Designing a minibinder against a general stress protein

The target is a general stress protein from Flavobacteriaceae, or possibly one domain of it. Its sequence is: MGLFDSFLHNETPKWPGFSLESMAQLEELIESSFSIPQLVFKHSTRCSISRYVLNDFISGYSFSAPDFGAWYLDLLNFRSISNAVAERLEVTHQSPQLLVIKNGKVVAHGSHEQINSLALSSFLN

The starting binder, a minibinder of 84 residues, is: VVAIRKNGEVIWFRGRDKNGKPYTIMLPIADGGKVLQIMSSDDEDIDVAEVPVDASEIEENIERLKEIAKKFAEKYGIELELIQ

Folding the sequences together gives this model.
Amino acid sequence: MGLFDSFLHNETPKWPGFSLESMAQLEELIESSFSIPQLVFKHSTRCSISRYVLNDFISGYSFSAPDFGAWYLDLLNFRSISNAVAERLEVTHQSPQLLVIKNGKVVAHGSHEQINSLALSSFLN
Amino acid sequence: VVAIRKNGEVIWFRGRDKNGKPYTIMLPIADGGKVLQIMSSDDEDIDVAEVPVDASEIEENIERLKEIAKKFAEKYGIELELIQ
């Protein structure tokens, strides 16, 4: 009870990019991936593990817009977008999940403990 | 598949129920050096409990932590995928 609340008390992380909230934005990020690699972070607001991983990811993120396009997906409020991501990019949904997209394809992905083990610098153009 | 991180880092377990549905258990370190165990599936928390092991004792108690996580999972019919 009190332990669970300490994780919930850690409020909104400051995402360093965009929020993915529409199909038009999904088309935009896929198209942009032909120029600059794109990142999609799938987050569940009902999952303490997802919150922990997201906070850890943000705290260690050192890239900027010319390096990656970075997209945050609230998968509970935008479930249809989450489903489209999994279908369009042919990747099994997981939460939390990070996708690295280049040239319209997922070139790397990870979930849970794997997310912060991805060597993002290796995907730079 | 179970990923266990050393050196006081967060410990992770993966498991599945009888139908193959995946579950994850994370053992984060909370305020005061307490260790929690949090189980999630289907994009949400399933259960949370304290682990009676202090964060400074994690490395010397790895096998005990595996057994604690197994019992936590068994409450929900989940079999952990442990690496020997």

The target's site combines hydrophobic residues (Leu3, Phe4, Phe7, Ile49, Tyr52) with a polar region (Ser44, Arg46, Arg79, His93) and a loop bearing His112 and Glu113. All structures and binding outcomes here are computed, not measured. Each variant mutates the reference, meaning the best binder so far, and is compared with it.

With glutamate 9 to arginine, glutamine 37 to phenylalanine and aspartate 43 to glutamate, predicted binding strength is higher than for the starting design. Only position 43, in a loop, touches the target. The longer Glu43 keeps the salt bridge to target Arg79 and the hydrogen bonds to Ser44 and His93, while binder Lys34 gains packing on target Leu3. Some other contacts lapse, and no single mutation can be credited. This variant becomes the reference.

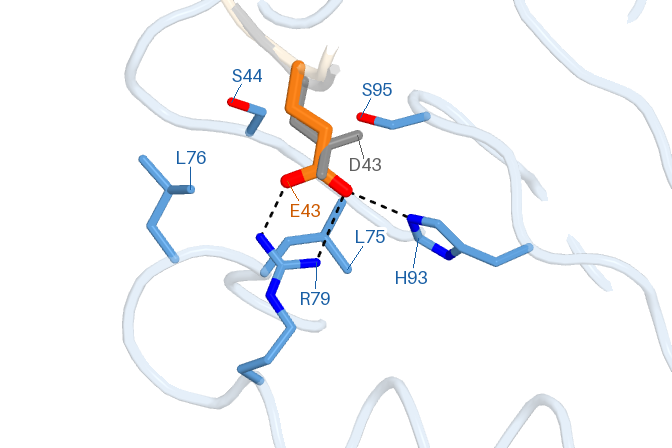
Aspartate 43 to glutamate near target Ser44, Arg79 and His93, with the old side chain gray, the new one orange and target residues blue. Each close-up shows one of several predicted models, with close polar atoms joined by dashes; a bond that most other predictions lack is treated as absent in the text.

For glycine 32 to threonine, lysine 34 to leucine and isoleucine 83 to valine, predicted binding moves sharply downward. No reliable pose emerges. Of these loop residues, only Lys34 touches the target in the reference, at Leu3. Replacing a flexible glycine may also strain the loop. The reference stands.

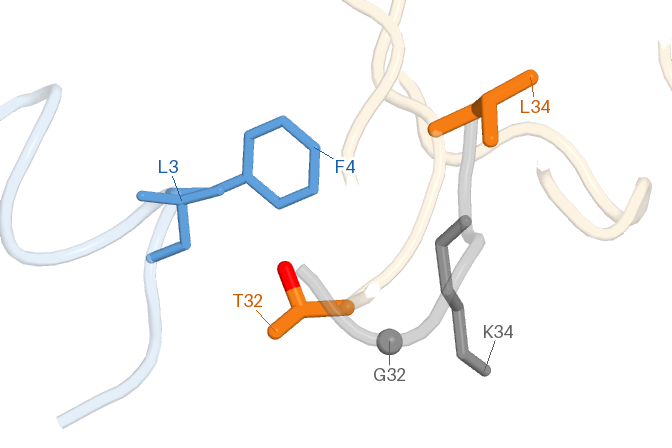
Lysine 34 to leucine and glycine 32 to threonine, with target Leu3 and Phe4.

The computed verdict on valine 10 to proline, alanine 30 to tryptophan and valine 35 to leucine is improved binding. Among these loop residues, Pro10 still rests on target Tyr52 and Leu35 makes no lasting contact. Trp30 reaches target Leu3 and Phe7, which alanine does not, so covering this hydrophobic patch plausibly helps. All three mutations carry forward.

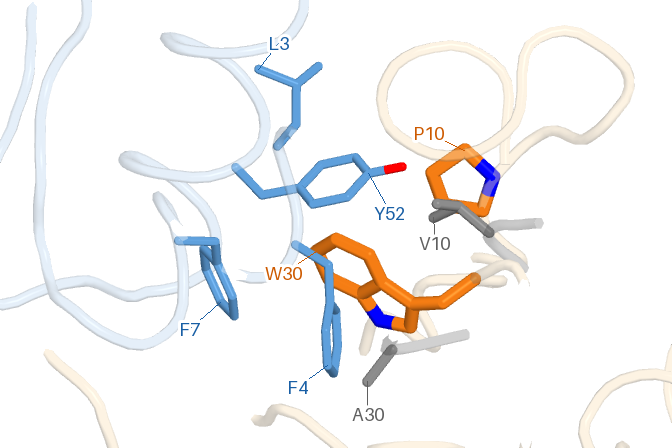
Alanine 30 to tryptophan and valine 10 to proline, with target Leu3, Phe7 and Tyr52 and the old binder superposed on the new pose.

Introduced together, glutamate 43 to methionine and glutamate 44 to isoleucine give a severely compromised predicted affinity. The binder has no dependable placement. The mutations remove acidic groups beside target Arg79 and Arg46, where hydrophobic replacements cannot pair with the charges. Both are discarded.

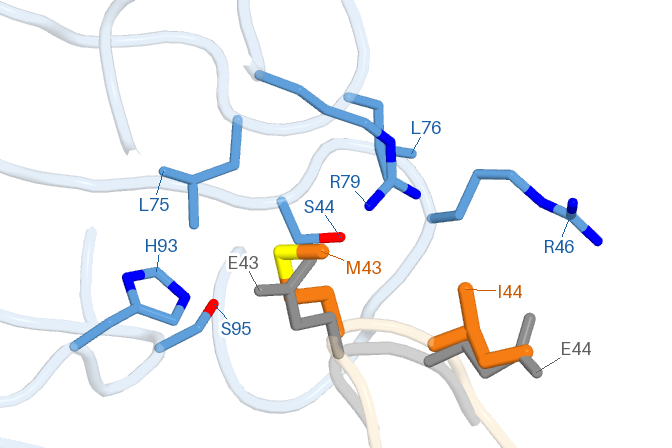
Glutamate 43 to methionine and glutamate 44 to isoleucine, with target Arg46, Arg79 and His93.

Once valine 1 to glutamate and methionine 26 to isoleucine are introduced, the modelled interaction weakens greatly. The pose shifts, and both positions lose their packing on target Tyr52. The shorter Ile26, on the second strand, reaches only target Ile49, while Glu1 lies near the like charge of target Glu113. Either could contribute, and neither is kept.

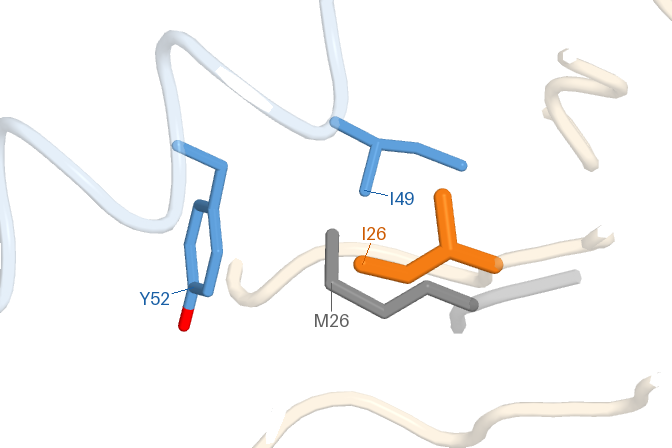
Methionine 26 to isoleucine, with target Ile49 and Tyr52.

Pairing alanine 3 to lysine with glutamate 43 to methionine impairs predicted binding. Lys3 gives up alanine's contact with target Tyr52. Met43 keeps the backbone hydrogen bond to target Ser44 and lies against Leu75 and Leu76, but loses the bonds to Arg79 and His93. The new packing apparently cannot cover these losses, and the reference remains.

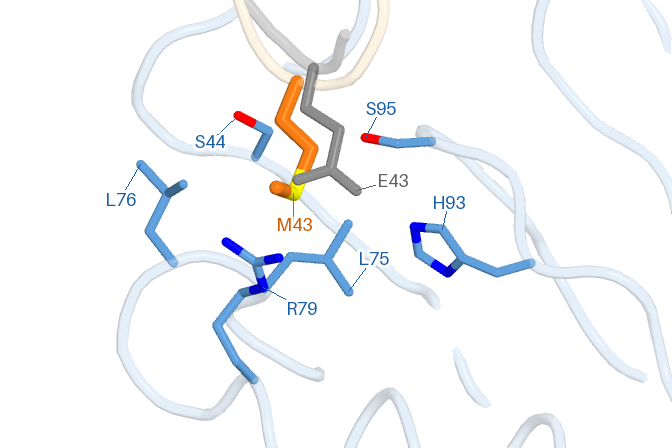
Glutamate 43 to methionine, with target Ser44, Leu75, Leu76, Arg79 and His93.

With proline 10 to isoleucine and serine 40 to lysine, predicted binding strength falls far below that of the reference. No convincing complex forms. Ser40, on the third strand, only grazes target Cys47 and Ile49, and a long, charged lysine may not fit there. The pair is set aside.

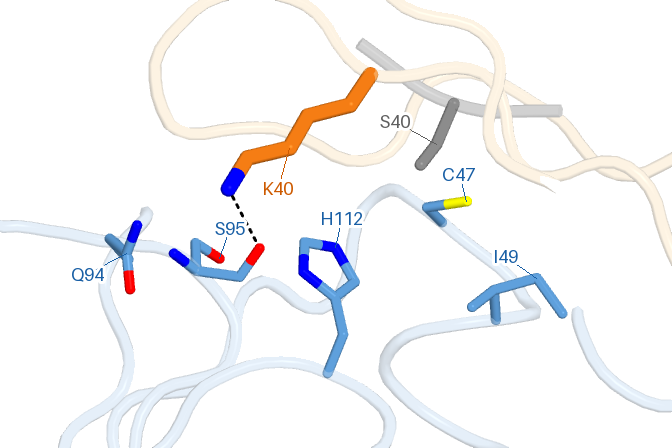
Serine 40 to lysine, with target Cys47, Ile49 and Ser95.

For alanine 3 to isoleucine and glutamate 44 to glycine, the predicted direction is steeply downward. The pose becomes uncertain. Isoleucine might crowd target Tyr52, while glycine removes the side chain that meets target Arg46 and may loosen the fourth strand. The reference is unchanged.

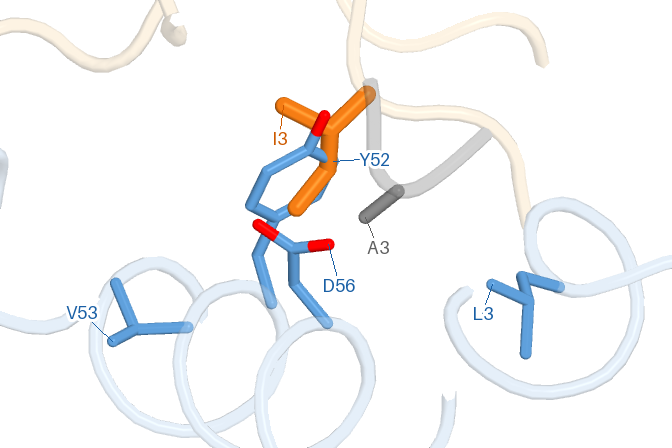
Alanine 3 to isoleucine near target Tyr52 and Val53, with the variant superposed on the earlier pose.

The computed verdict on valine 1 to tyrosine, isoleucine 38 to lysine and glutamate 43 to glutamine is much worse binding. No pose is trustworthy. Lysine puts a charge where Ile38, on the third strand, meets target Phe7, Ser48 and Ile49, and neutral glutamine cannot form the salt bridge to Arg79. Either may be costly, and the variant is dropped.

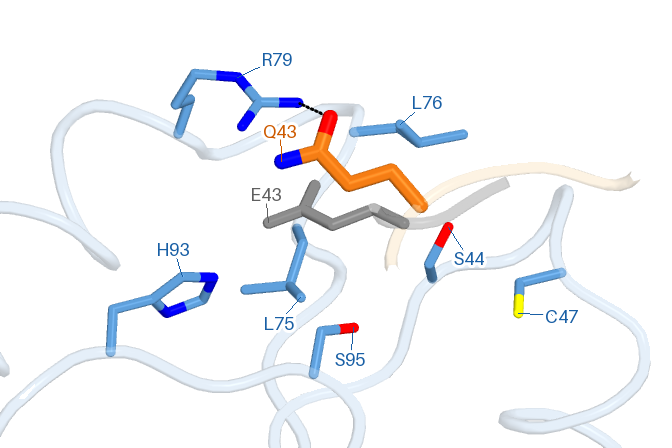
Glutamate 43 to glutamine, with target Ser44, Arg79 and His93.

Together, alanine 3 to tyrosine and aspartate 45 to glutamate give a far poorer predicted affinity. The binder finds no settled position. Asp45, on the fourth strand, hydrogen-bonds to target Ser48 and pairs backbones with Arg46. An extra methylene could upset that geometry, although tyrosine's bulk beside target Tyr52 is another candidate. Neither is retained.

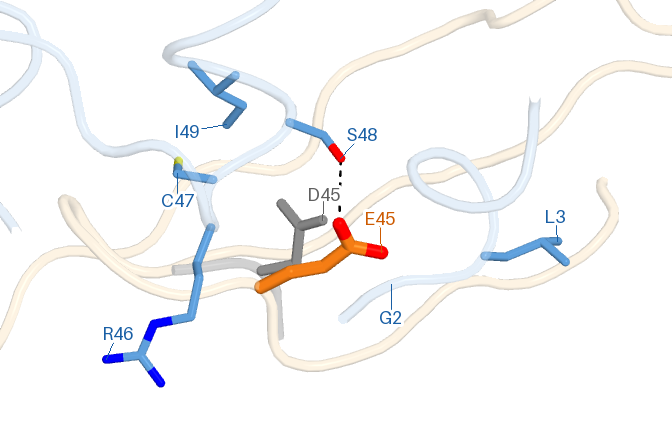
Aspartate 45 to glutamate, with target Arg46, Cys47 and Ser48.

Once valine 2 to arginine, tryptophan 12 to glutamate and glutamate 43 to aspartate are introduced, the modelled interaction weakens drastically. No clear pose remains. Aspartate already works at position 43 in the starting model, so suspicion falls on the first strand. There Trp12 covers target Ile49, Val53, His112 and Glu113, and glutamate exchanges that broad ring for a charge likely to repel Glu113. The reference holds.

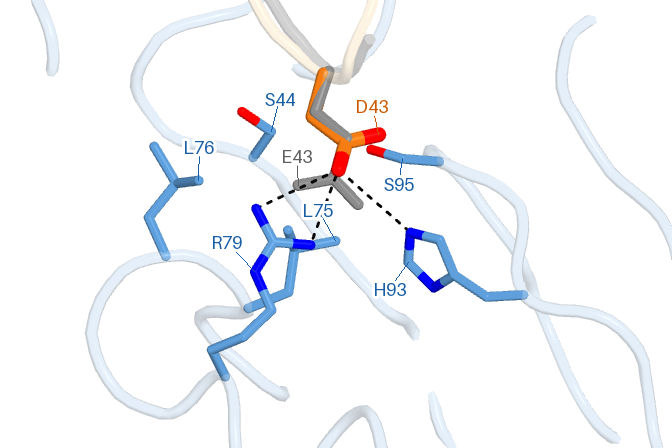
Glutamate 43 to aspartate, with target Ser44, Arg79 and His93.

Combining leucine 36 to isoleucine, glutamate 43 to tryptophan and glutamate 44 to leucine greatly impairs predicted binding. The placement is unresolved. Hydrophobic residues again replace the acids facing the target's arginines, a plausible cause, though reshaping the third strand's contact with target Phe4 may also matter. These mutations are abandoned.

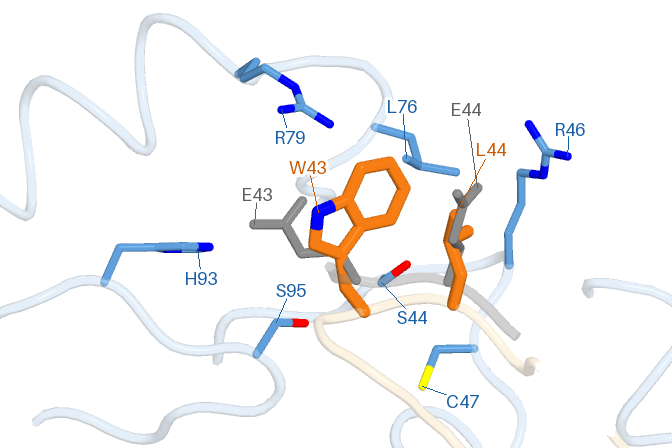
Glutamate 43 to tryptophan and glutamate 44 to leucine, with target Arg46, Arg79 and His93.

With isoleucine 4 to aspartate, arginine 14 to methionine and glutamate 43 to aspartate, predicted binding strength is much lower than for the reference. Asp43 preserves the polar bonds, and position 4 has no lasting contact before or after. Met14, on the first strand, loses the salt bridge to target Glu113 and only brushes His112. That lost partnership may contribute, as may binder Trp30 leaving target Leu3. The reference stays.

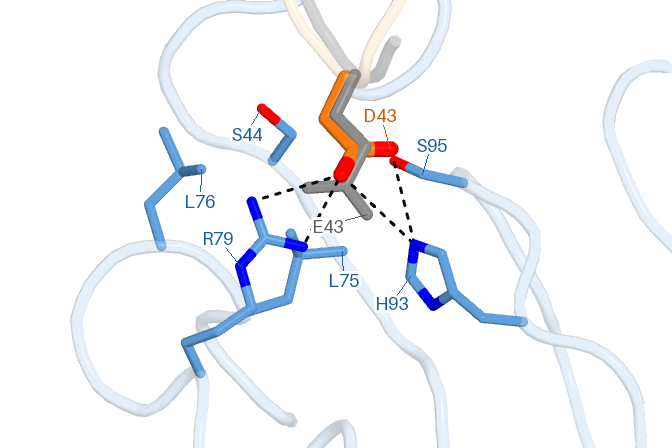
Glutamate 43 to aspartate, with target Ser44, Leu75, Arg79 and His93.

For arginine 14 to histidine and proline 22 to threonine, predicted binding moves upward. In a shifted pose, His14 trades the salt bridge for a hydrogen bond to target Glu113 and packs against both it and His112. Thr22 stays off the interface, while binder Thr24 gains a hydrogen bond to target His112. Position 14 thus seems to need a polar partner for Glu113, though not necessarily a salt bridge. This becomes the reference.

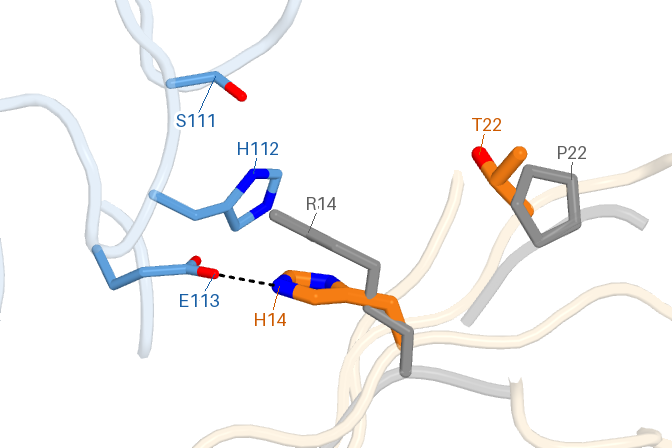
Arginine 14 to histidine and proline 22 to threonine, with target Ser111, His112 and Glu113.

The computed verdict on proline 10 to isoleucine, threonine 24 to tryptophan and glutamate 43 to aspartate is worsened binding. Ile10 still meets target Tyr52. Trp24, on the second strand, keeps the hydrogen bond to target His112 and trades Ile49 for Glu113, apparently displacing binder His14, whose contacts vanish. The shorter Asp43 also misses the salt bridge to target Arg79 here. The variant is not adopted.

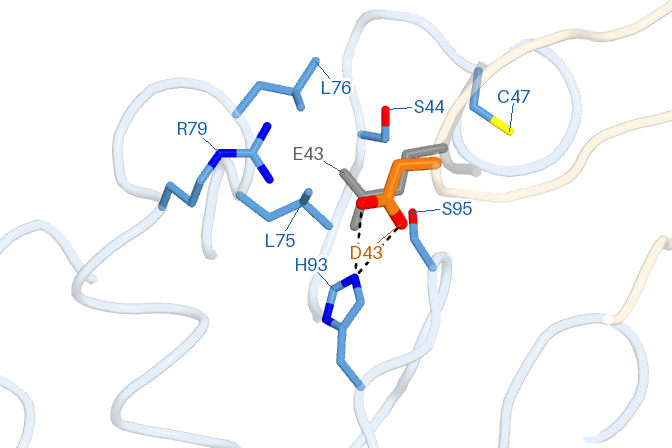
Glutamate 43 to aspartate, with target Leu75, Arg79, His93 and Ser95.

Introduced together, leucine 36 to methionine, isoleucine 38 to valine and glutamate 43 to arginine give a badly compromised predicted affinity. Met36 makes no lasting contact, and the smaller Val38 keeps target Ile49 but loses Ser48. Arg43 adds contacts, yet brings a positive charge next to target Arg79, and that repulsion may outweigh them. The reference is retained.

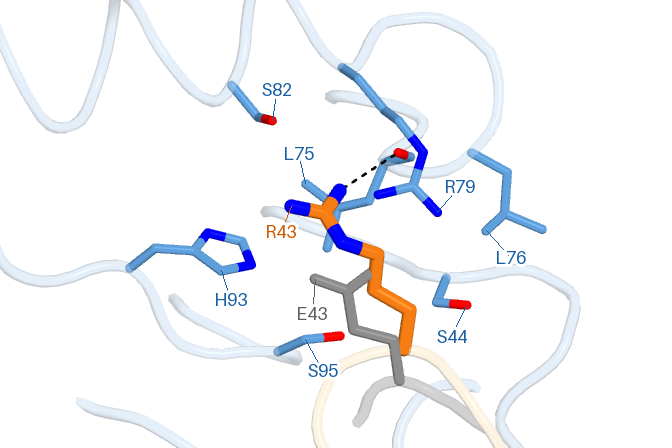
Glutamate 43 to arginine, with target Leu75, Leu76, Arg79 and His93.

Once alanine 55 to proline and isoleucine 83 to valine are introduced, the modelled interaction strengthens. Neither loop position touches the target, so their contacts do not explain the result. Elsewhere, binder Asp31 gains a hydrogen bond and packing with target His9, perhaps indirectly. Both mutations are kept.

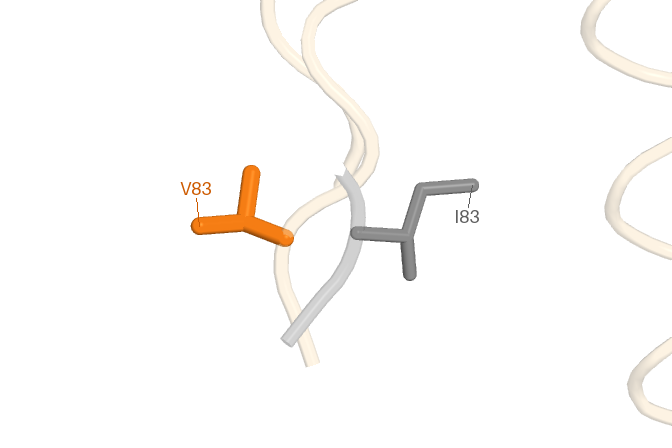
Isoleucine 83 to valine, with no target residue close enough to be drawn.

This variant is the best overall, with a confidently modelled interface and far better predicted binding than the start. Its sequence is: VVAIRKNGRPIWFHGRDKNGKTYTIMLPIWDGGKLLFIMSSDEEDIDVAEVPVDPSEIEENIERLKEIAKKFAEKYGIELELVQ

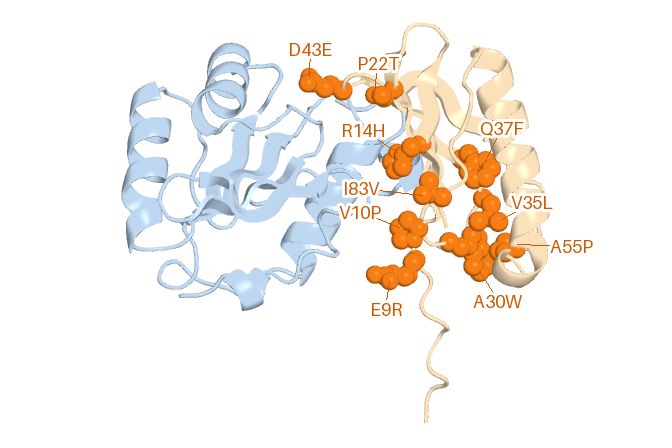
The final complex, with the target pale blue, the binder pale orange and side chains that differ from the start as orange spheres.

No mutation is tested alone, so the lessons are inferences. The predictions favor hydrophobic cover from binder Pro10, Trp12, Met26 and Ile38 over the target surface formed by Phe4, Leu8, Ile49, Tyr52 and Val53. They favor an acid at binder position 43, preferably glutamate, for target Arg79 and His93, with Glu44 retained and the short Asp45 fitted against target Ser48. Beside target His112 and Glu113, they favor hydrogen-bonding side chains of modest size, such as binder His14 and Thr24. They disfavor variants that put charges at binder positions 12, 38 or 40, add bulk at position 3 or 24, remove the acids at 43 and 44, or set like charges against the target's Arg79 or Glu113.